# Nanobody variants against a Flectobacillus gliding motility-associated protein

The target is a gliding motility-associated C-terminal domain-containing protein from Flectobacillus.

Target sequence: MNTFTPNEDGINDFWDLSDITTSFPNASVKLFNRWGNEVFNTNDYASNPFKGIIDDKEVKSSTYYYVIEIRKDWPTLTGYLTVIK

Starting nanobody, numbered sequentially along the chain: QVQLVESGGGSVQAGGSLRLSCAASGNVSSVLIYGWFRQGPGKEREGVASIRTSDGSTYYTDSVKGRFTISQDNAKNTIYLQMNSLKPEDTAMYFCAGIAPNLDSGRVLIFRLYWGRGTQVTVSS

The two are predicted to dock like this:
Amino acid sequence: MNTFTPNEDGINDFWDLSDITTSFPNASVKLFNRWGNEVFNTNDYASNPFKGIIDDKEVKSSTYYYVIEIRKDWPTLTGYLTVIK
Amino acid sequence: QVQLVESGGGSVQAGGSLRLSCAASGNVSSVLIYGWFRQGPGKEREGVASIRTSDGSTYYTDSVKGRFTISQDNAKNTIYLQMNSLKPEDTAMYFCAGIAPNLDSGRVLIFRLYWGRGTQVTVSS
């Protein structure tokens, strides 16, 4: 189960990608909602991690599609991430 | 866990060829992307080539296009870098890398980055 549970208890309050972002600090991370709209985008994930907040509002439980480009023009990592509140 | 072991490095004269191998072991079916990186003397590590395991799509940095070919042999869990028409500027320590998903605490999606220890390639003029 590919989940993320942001609830301010000090556990999983952001989607931790540090193993990648430590080695590739300019990796591109995007999330799309179920309608295909891009709702999160950063090239500096370490400074701007996804915390389950879109447009200054906590999201409800939902599934998002991620696209991660580790390095420019490399094949991307793609899949889904389920946010559980 | 994934382990990566490079081999095939050595010394060769300019214009020559070498084939690097990266033997993968452990949970190899989980690896999504393999890549080759290199680091020359006094230089930062740079990406050379990569391959996505699901469909075999590849990337090459411009300086090696047409000379280097990345490939994989699923039966042997081995990733190759065929290096042709070698130049002195290709001299570097070459590293194999792999990226795989994992579930932290059995539930939370994360990604792990695995590195080999490297193999030295030296190209003399």
């Amino acid at each position: 189960m590919n989940t993320f549970t942001p609830n301010e208890d000090g556990i999983n309050d952001f989607w931790d990608l540090s193993d990648i972002t430590t080695s590739f600090p300019n990796a591109s991370v995007k999330l799309f909602n179920r309608w295909g709209n891009e709702v999160f985008n950063t090239n500096d994930y370490a400074s701007n991690p996804f915390k389950g907040i879109i447009d200054d509002k906590e999201v409800k439980s939902s599934t998002y599609y991620y696209v991660i480009e580790i390095r420019k023009d490399w094949p991307t990592l793609t899949g889904y991430l389920t946010v559980i509140k | 866990q994934v382990q990566l072991v490079e081999s095939g490095g050595g010394s060769v004269q300019a214009g020559g060829s070498l084939r690097l191998s990266c033997a993968a072991s452990g949970n190899v079916s989980s690896v999504l992307i393999y890549g080759w990186f290199r680091q020359g003397p006094g230089k930062e590590r740079e990406g050379v080539a990569s391959i996505r395991t699901s469909d075999g799509s590849t990337y090459y940095t411009d300086s090696v296009k047409g000379r280097f070919t990345i490939s994989q042999d699923n039966a042997k869990n081995t990733i190759y870098l065929q290096m042709n028409s070698l130049k002195p500027e290709d001299t570097a320590m070459y590293f194999c890398a792999g990226i795989a998903p994992n579930l932290d605490s059995g539930r939370v999606l994360i990604f792990r980055l695995y590195w080999g220890r490297g193999t030295q390639v030296t190209v003399s003029s």

All complexes described here are computed models, and every binding outcome is predicted from them rather than measured.

## 1. R52G and F111V

This variant falls far behind the starting design in the prediction and yields no reliable complex. In the parent, CDR2 residue R52 packs against target P75 and hydrogen-bonds to the T76 backbone, while CDR3 residue F111 lies against target L17, I20, Y66, I68 and L77. Both substitutions remove bulk, so either could leave the interface underfilled. The starting design remains the parent.

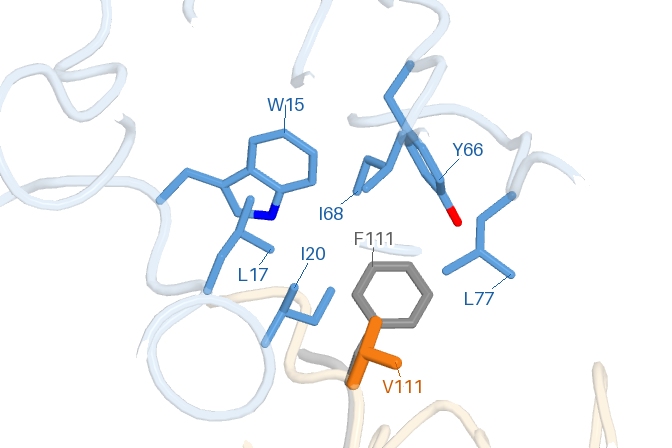
F111V near target L17, I20, Y66, I68 and L77, with the old side chain gray, the new one orange and target residues blue. In every panel, a dashed line is a polar contact in that particular model; only those that persist from model to model count as bonds in the text.

## 2. L103R and V108Q

These CDR3 substitutions are predicted to make the nanobody bind much more tightly. The original residues only graze the target's N-terminal end. R103 now packs against target M1, and Q108 reaches target F4 and N12 and hydrogen-bonds to the T5 backbone. Longer polar side chains appear to suit this partly polar edge, although binder R107 loses its backbone pairing with target T3. The variant becomes the parent.

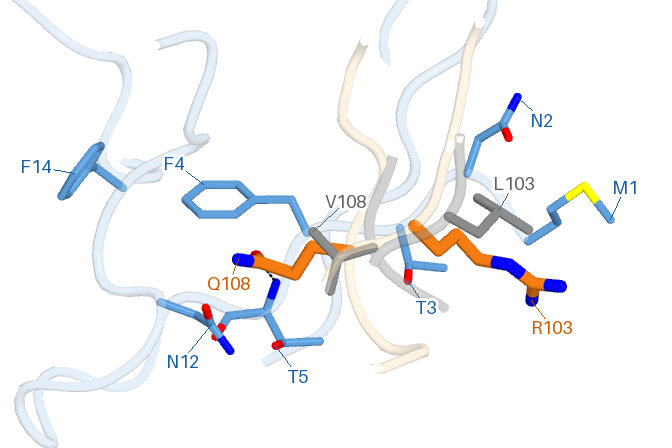
V108Q and L103R with target M1, N2, F4, T5 and N12.

## 3. L32Y and L109F

The pair is expected to reduce affinity. In CDR1, Y32 contacts target L77 as leucine did. In CDR3, F109 keeps its backbone hydrogen bonds to target T3 and W15 and its packing on N2 and Y66, but trades L81 for W15. Binder R107 gains polar contacts, including a salt bridge to target D9, while Q108 stops packing on target N12. These mixed changes do not clearly explain the decline, and the parent is retained.

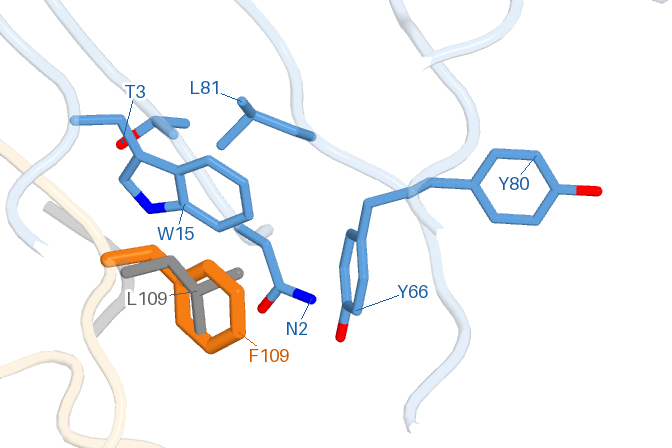
L109F among target N2, T3, W15, Y66 and L81.

## 4. I110R and F111H

A much weaker binder is expected from this CDR3 pair, which has no dependable modelled pose. Parent I110 only brushes target D16, whereas F111 occupies the hydrophobic patch around target I20, Y66 and I68. Arginine could in principle pair with the aspartate, but polar histidine is probably a poor match for that patch. Neither substitution is kept.

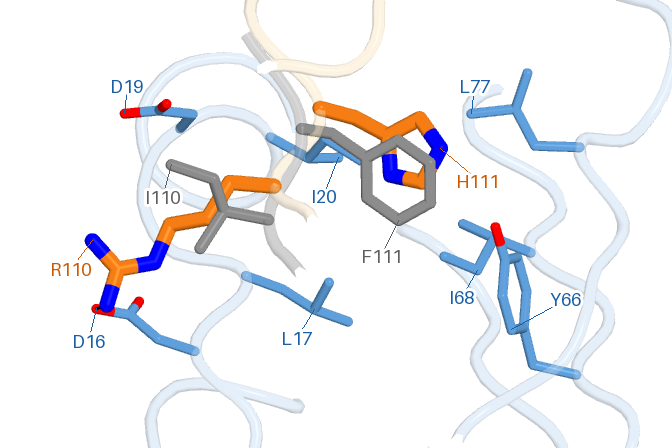
F111H and I110R with target D16, I20, Y66, I68 and L77.

## 5. R107M and L109I

The variant is predicted to bind far more weakly and is discarded. CDR3 position 107 makes only glancing contact before and after. I109, however, loses leucine's packing on target N2, Y66 and L81 and both backbone hydrogen bonds, ending up loosely beside target D16. Binder Q108 also leaves target F4. Isoleucine branches next to the backbone, a shape that may not fit the leucine site.

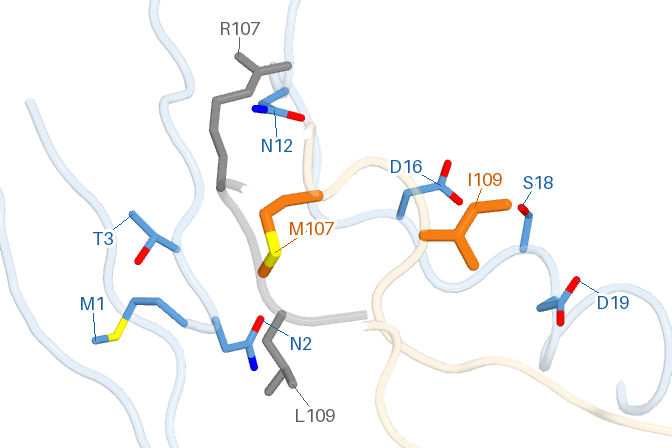
L109I and R107M with target N2, T3, N12 and D16, the old binder overlaid on the new pose.

## 6. V28I, L32Y and L109F

This combination comes out ahead in the prediction and becomes the parent. Y32 and F109 make the same contacts as in variant 3. Binder Q108 again stops packing on target N12, but now packs on W15 and hydrogen-bonds to the F14 and D16 backbone. Only V28I separates this sequence from variant 3, yet neither residue at this CDR1 position has a consistent target contact. Any effect is presumably indirect, perhaps through loop conformation.

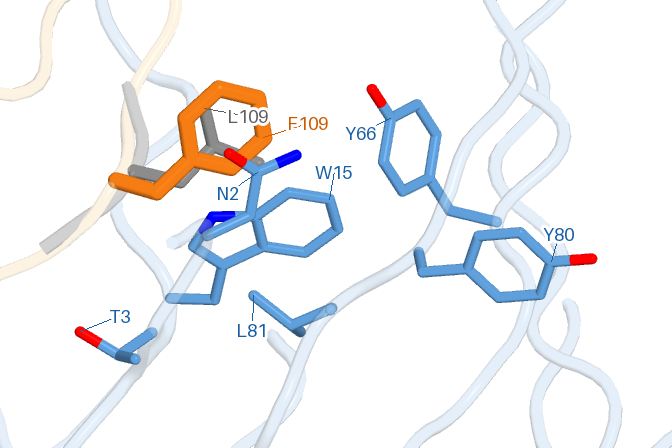
L109F with target N2, T3, W15, Y66 and L81.

## 7. I33L and I110T

Together these substitutions are expected to enhance affinity, and both are carried forward. In CDR1, L33 keeps isoleucine's contacts with target W74 and L77 and adds I70 and P75. In CDR3, T110 turns a marginal contact into a hydrogen bond to the target D16 backbone. Binder I99 gains target I20, while F111 loses target W15 and L17. Broader nonpolar packing and the new hydrogen bond may both contribute.

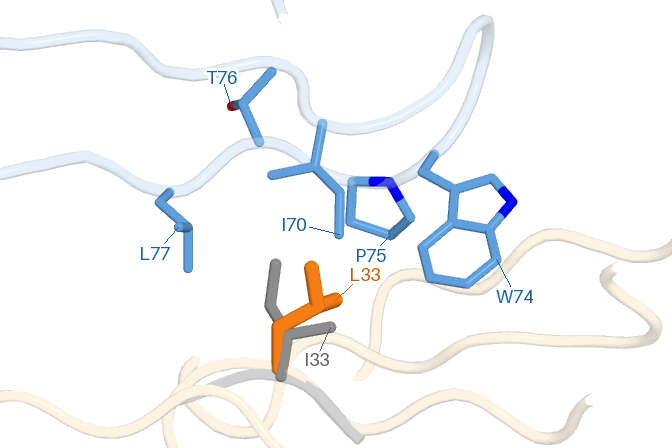
I33L beside target I70, W74, P75 and L77.

## 8. F109V and R112L

The prediction places this variant far behind the parent, which is retained. V109 packs on target D16, giving up the ring's contacts with N2, W15 and Y66 and the backbone bonds to T3 and W15. Farther along CDR3, L112 touches target D19 but cannot form arginine's salt bridge. Binder R103 and Q108 also lose contacts. The displacement resembles variant 5, again suggesting that a side chain branched near the backbone fits position 109 poorly.

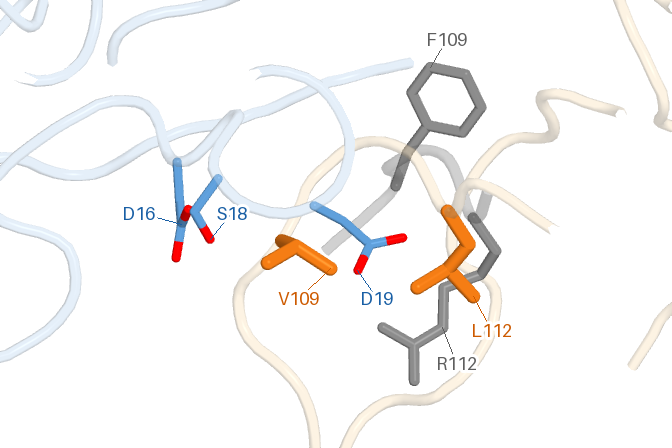
F109V and R112L near target D16, S18 and D19, with the old binder superimposed on the new pose.

## 9. L33N and G35M

These CDR1 changes are expected to give a weaker binder and are not kept. N33 hydrogen-bonds to the target P75 backbone but loses leucine's packing on I70, W74, P75 and L77. M35 packs on target W74, which glycine scarcely reaches. Binder F37 and I99 also lose target R71 and I20, respectively. The new contacts apparently fail to offset the loss of a hydrophobic side chain at position 33.

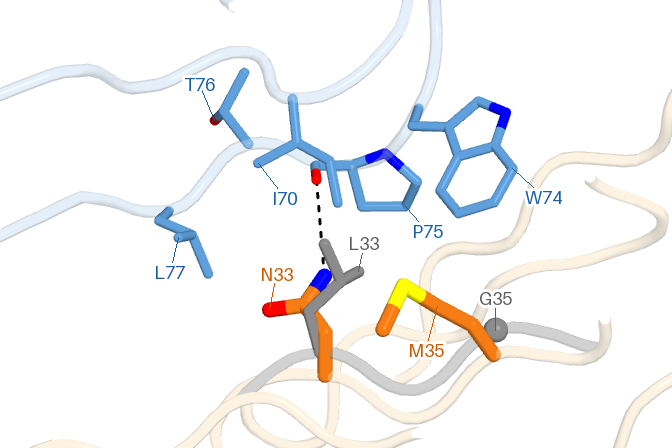
L33N and G35M with target I70, W74, P75 and L77.

## 10. Y32M and R112K

Predicted affinity is essentially unchanged, and the parent stays. M32 packs on target L77 just as tyrosine does, so this contact does not need a ring. K112 keeps the positive charge but makes only slight contact with target D19. The lost salt bridge seems to matter little, although binder F111 regains target W15 and L17, which could mask a cost.

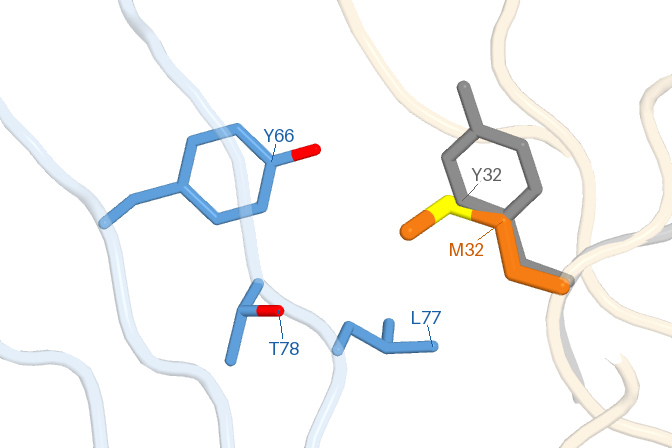
Y32M beside target Y66, L77 and T78.

## 11. S50N and R103E

This variant is predicted to bind more weakly and is set aside. In CDR2, N50 packs on target W74 as serine does, but binder L33 loses target I70 and L77, possibly because the larger residue shifts the local fit. E103 gives up arginine's hydrogen bond to target N2 and has no persistent contact. Glutamate cannot ordinarily donate a hydrogen bond, which may explain that loss.

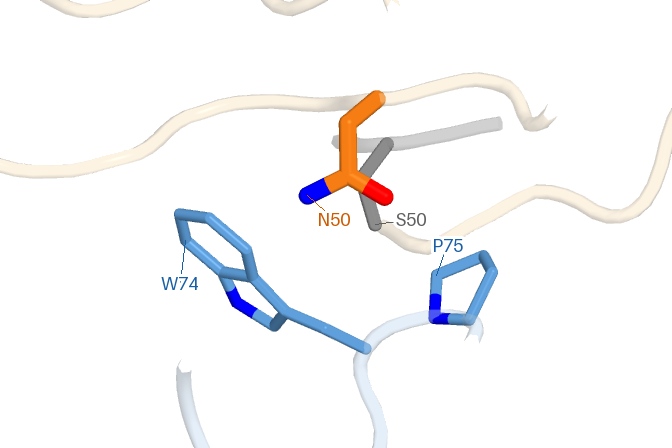
S50N next to target W74 and P75.

## 12. F111L and R112V

The variant is about level with the parent in the prediction and does not replace it. L111 keeps target I20 but loses Y66, I68 and L77, and V112 gives up the salt bridge to target D19. The contacts do not explain why these losses cost so little. Set against variants 1 and 4, the result suggests that position 111 needs a sizeable hydrophobic residue, though not necessarily an aromatic one.

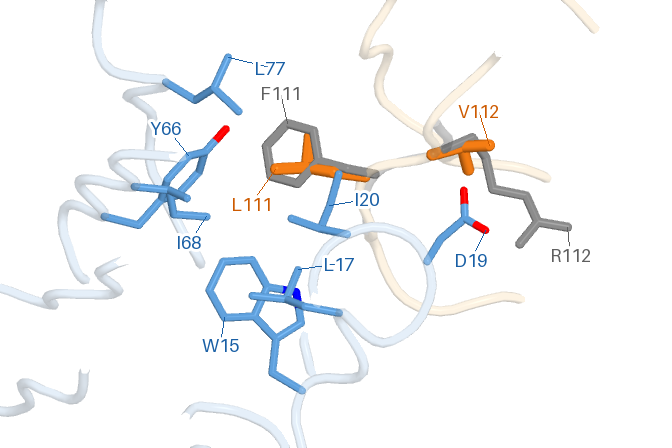
F111L and R112V with target D19, I20, Y66, I68 and L77.

## 13. F109T and L113A

Reduced affinity is expected for this CDR3 pair, so the parent is unchanged. T109 loses all of phenylalanine's packing and backbone bonds and only skims target D16, S18 and D19. A113 retains the backbone hydrogen bond to target D19 but no longer packs on D19 or F24. Threonine branches like isoleucine and valine and is similarly displaced, though the smaller residue at 113 may share responsibility.

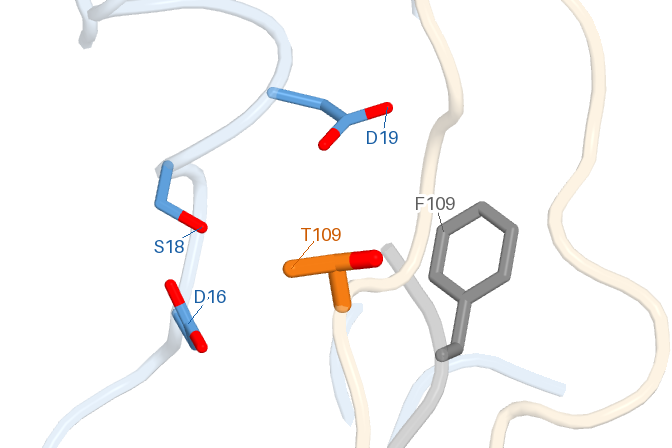
F109T near target D16, S18 and D19, with the old binder overlaid on the new pose.

## 14. L33F and R52K

The variant comes out behind in the prediction and is dropped. F33 still packs on target W74, P75 and L77 but misses I70. K52 makes no lasting contact, whereas arginine packs on target P75 and hydrogen-bonds to both the backbone and side chain of T76. Charge alone evidently does not preserve these contacts, which probably depend on arginine's flat group of hydrogen-bond donors.

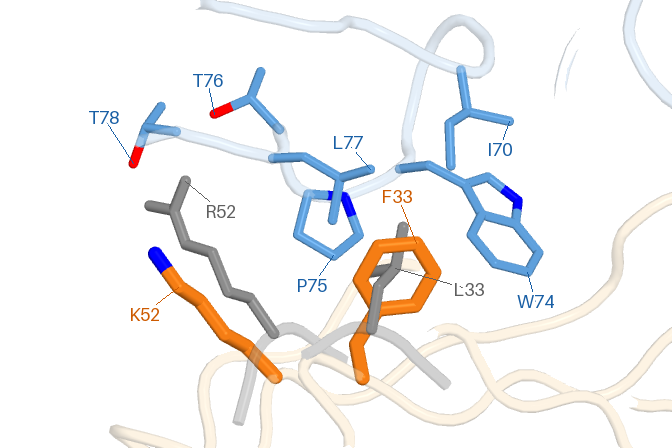
L33F and R52K with target I70, W74, P75, T76 and L77.

## 15. Y59M and F109E

These substitutions are expected to reduce affinity sharply and are not kept. In CDR2, M59 preserves tyrosine's packing on target D73 and W74 and adds P75. E109 retains the backbone pairing with target T3 but loses its other contacts, and binder L33 and I99 also lose packing. A carboxylate beside the aromatic target residues W15 and Y66 is the likelier cause, since burying an unpaired charge is costly.

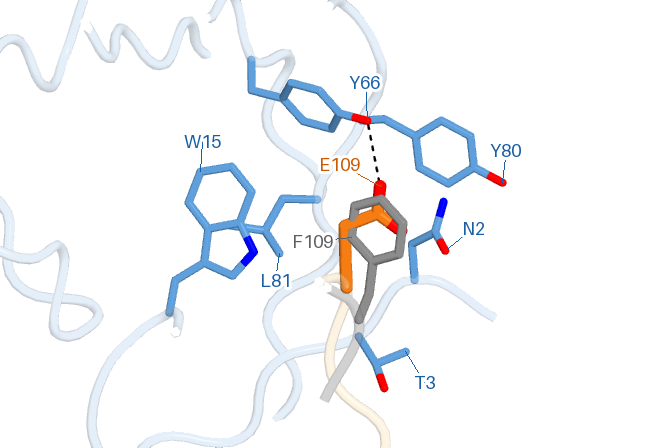
F109E among target N2, T3, W15 and Y66.

## 16. Y59H and R103H

The variant is predicted to bind about as tightly as the parent, which is retained. H59 packs on target D73 and W74 like tyrosine, and H103 hydrogen-bonds to target N2 like arginine. Histidine offers both a ring and a hydrogen-bond donor, which plausibly lets it fill either role.

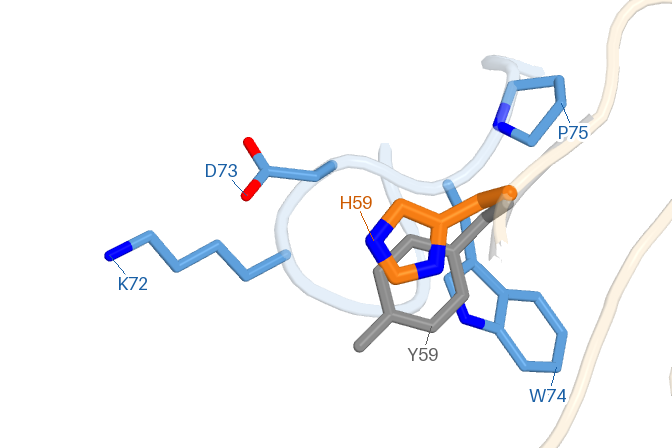
Y59H beside target K72, D73, W74 and P75.

## Final design and the target's preferences

The best design is variant 7, carrying V28I, L32Y, I33L, L103R, V108Q, L109F and I110T. It has a confidently modelled interface and is predicted to bind much more tightly than the starting nanobody.

Final sequence: QVQLVESGGGSVQAGGSLRLSCAASGNISSVYLYGWFRQGPGKEREGVASIRTSDGSTYYTDSVKGRFTISQDNAKNTIYLQMNSLKPEDTAMYFCAGIAPNRDSGRQFTFRLYWGRGTQVTVSS

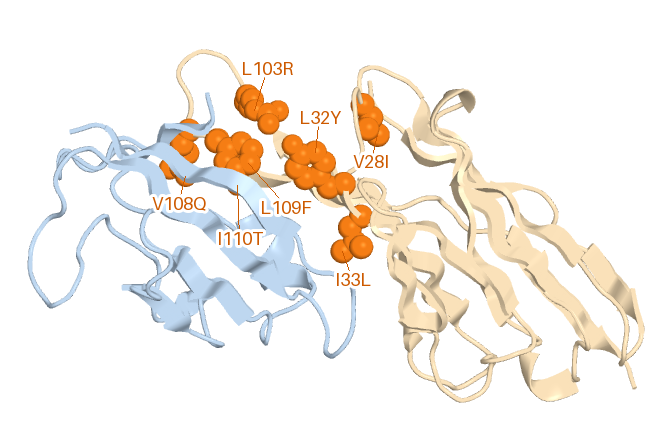
The final complex, with the target pale blue, the binder pale orange and side chains that differ from the start as orange spheres.

Because substitutions were made in groups, preferences at single positions are inferences. In CDR3, the predictions favor phenylalanine or leucine at 109, packed against target N2 and Y66 with its backbone bonded to T3 and W15. They also favor one of these two residues at 111, facing the hydrophobic patch around target I20. Around these anchors, polar side chains suit the target: glutamine at 108 and threonine at 110 bond to its backbone, and arginine or histidine at 103 reaches N2. The salt bridge from binder R112 to target D19 appears dispensable.

At the target's W74 loop, the predictions favor leucine at binder 33, serine at 50 and arginine at 52, with framework F37 and CDR3 I99 adding packing. Positions 32 and 59 appear more tolerant.

The substitutions to avoid, each seen only in variants predicted to be weaker, are isoleucine, valine, threonine or glutamate at 109, valine or histidine at 111, asparagine or phenylalanine at 33, glycine or lysine at 52, and glutamate at 103.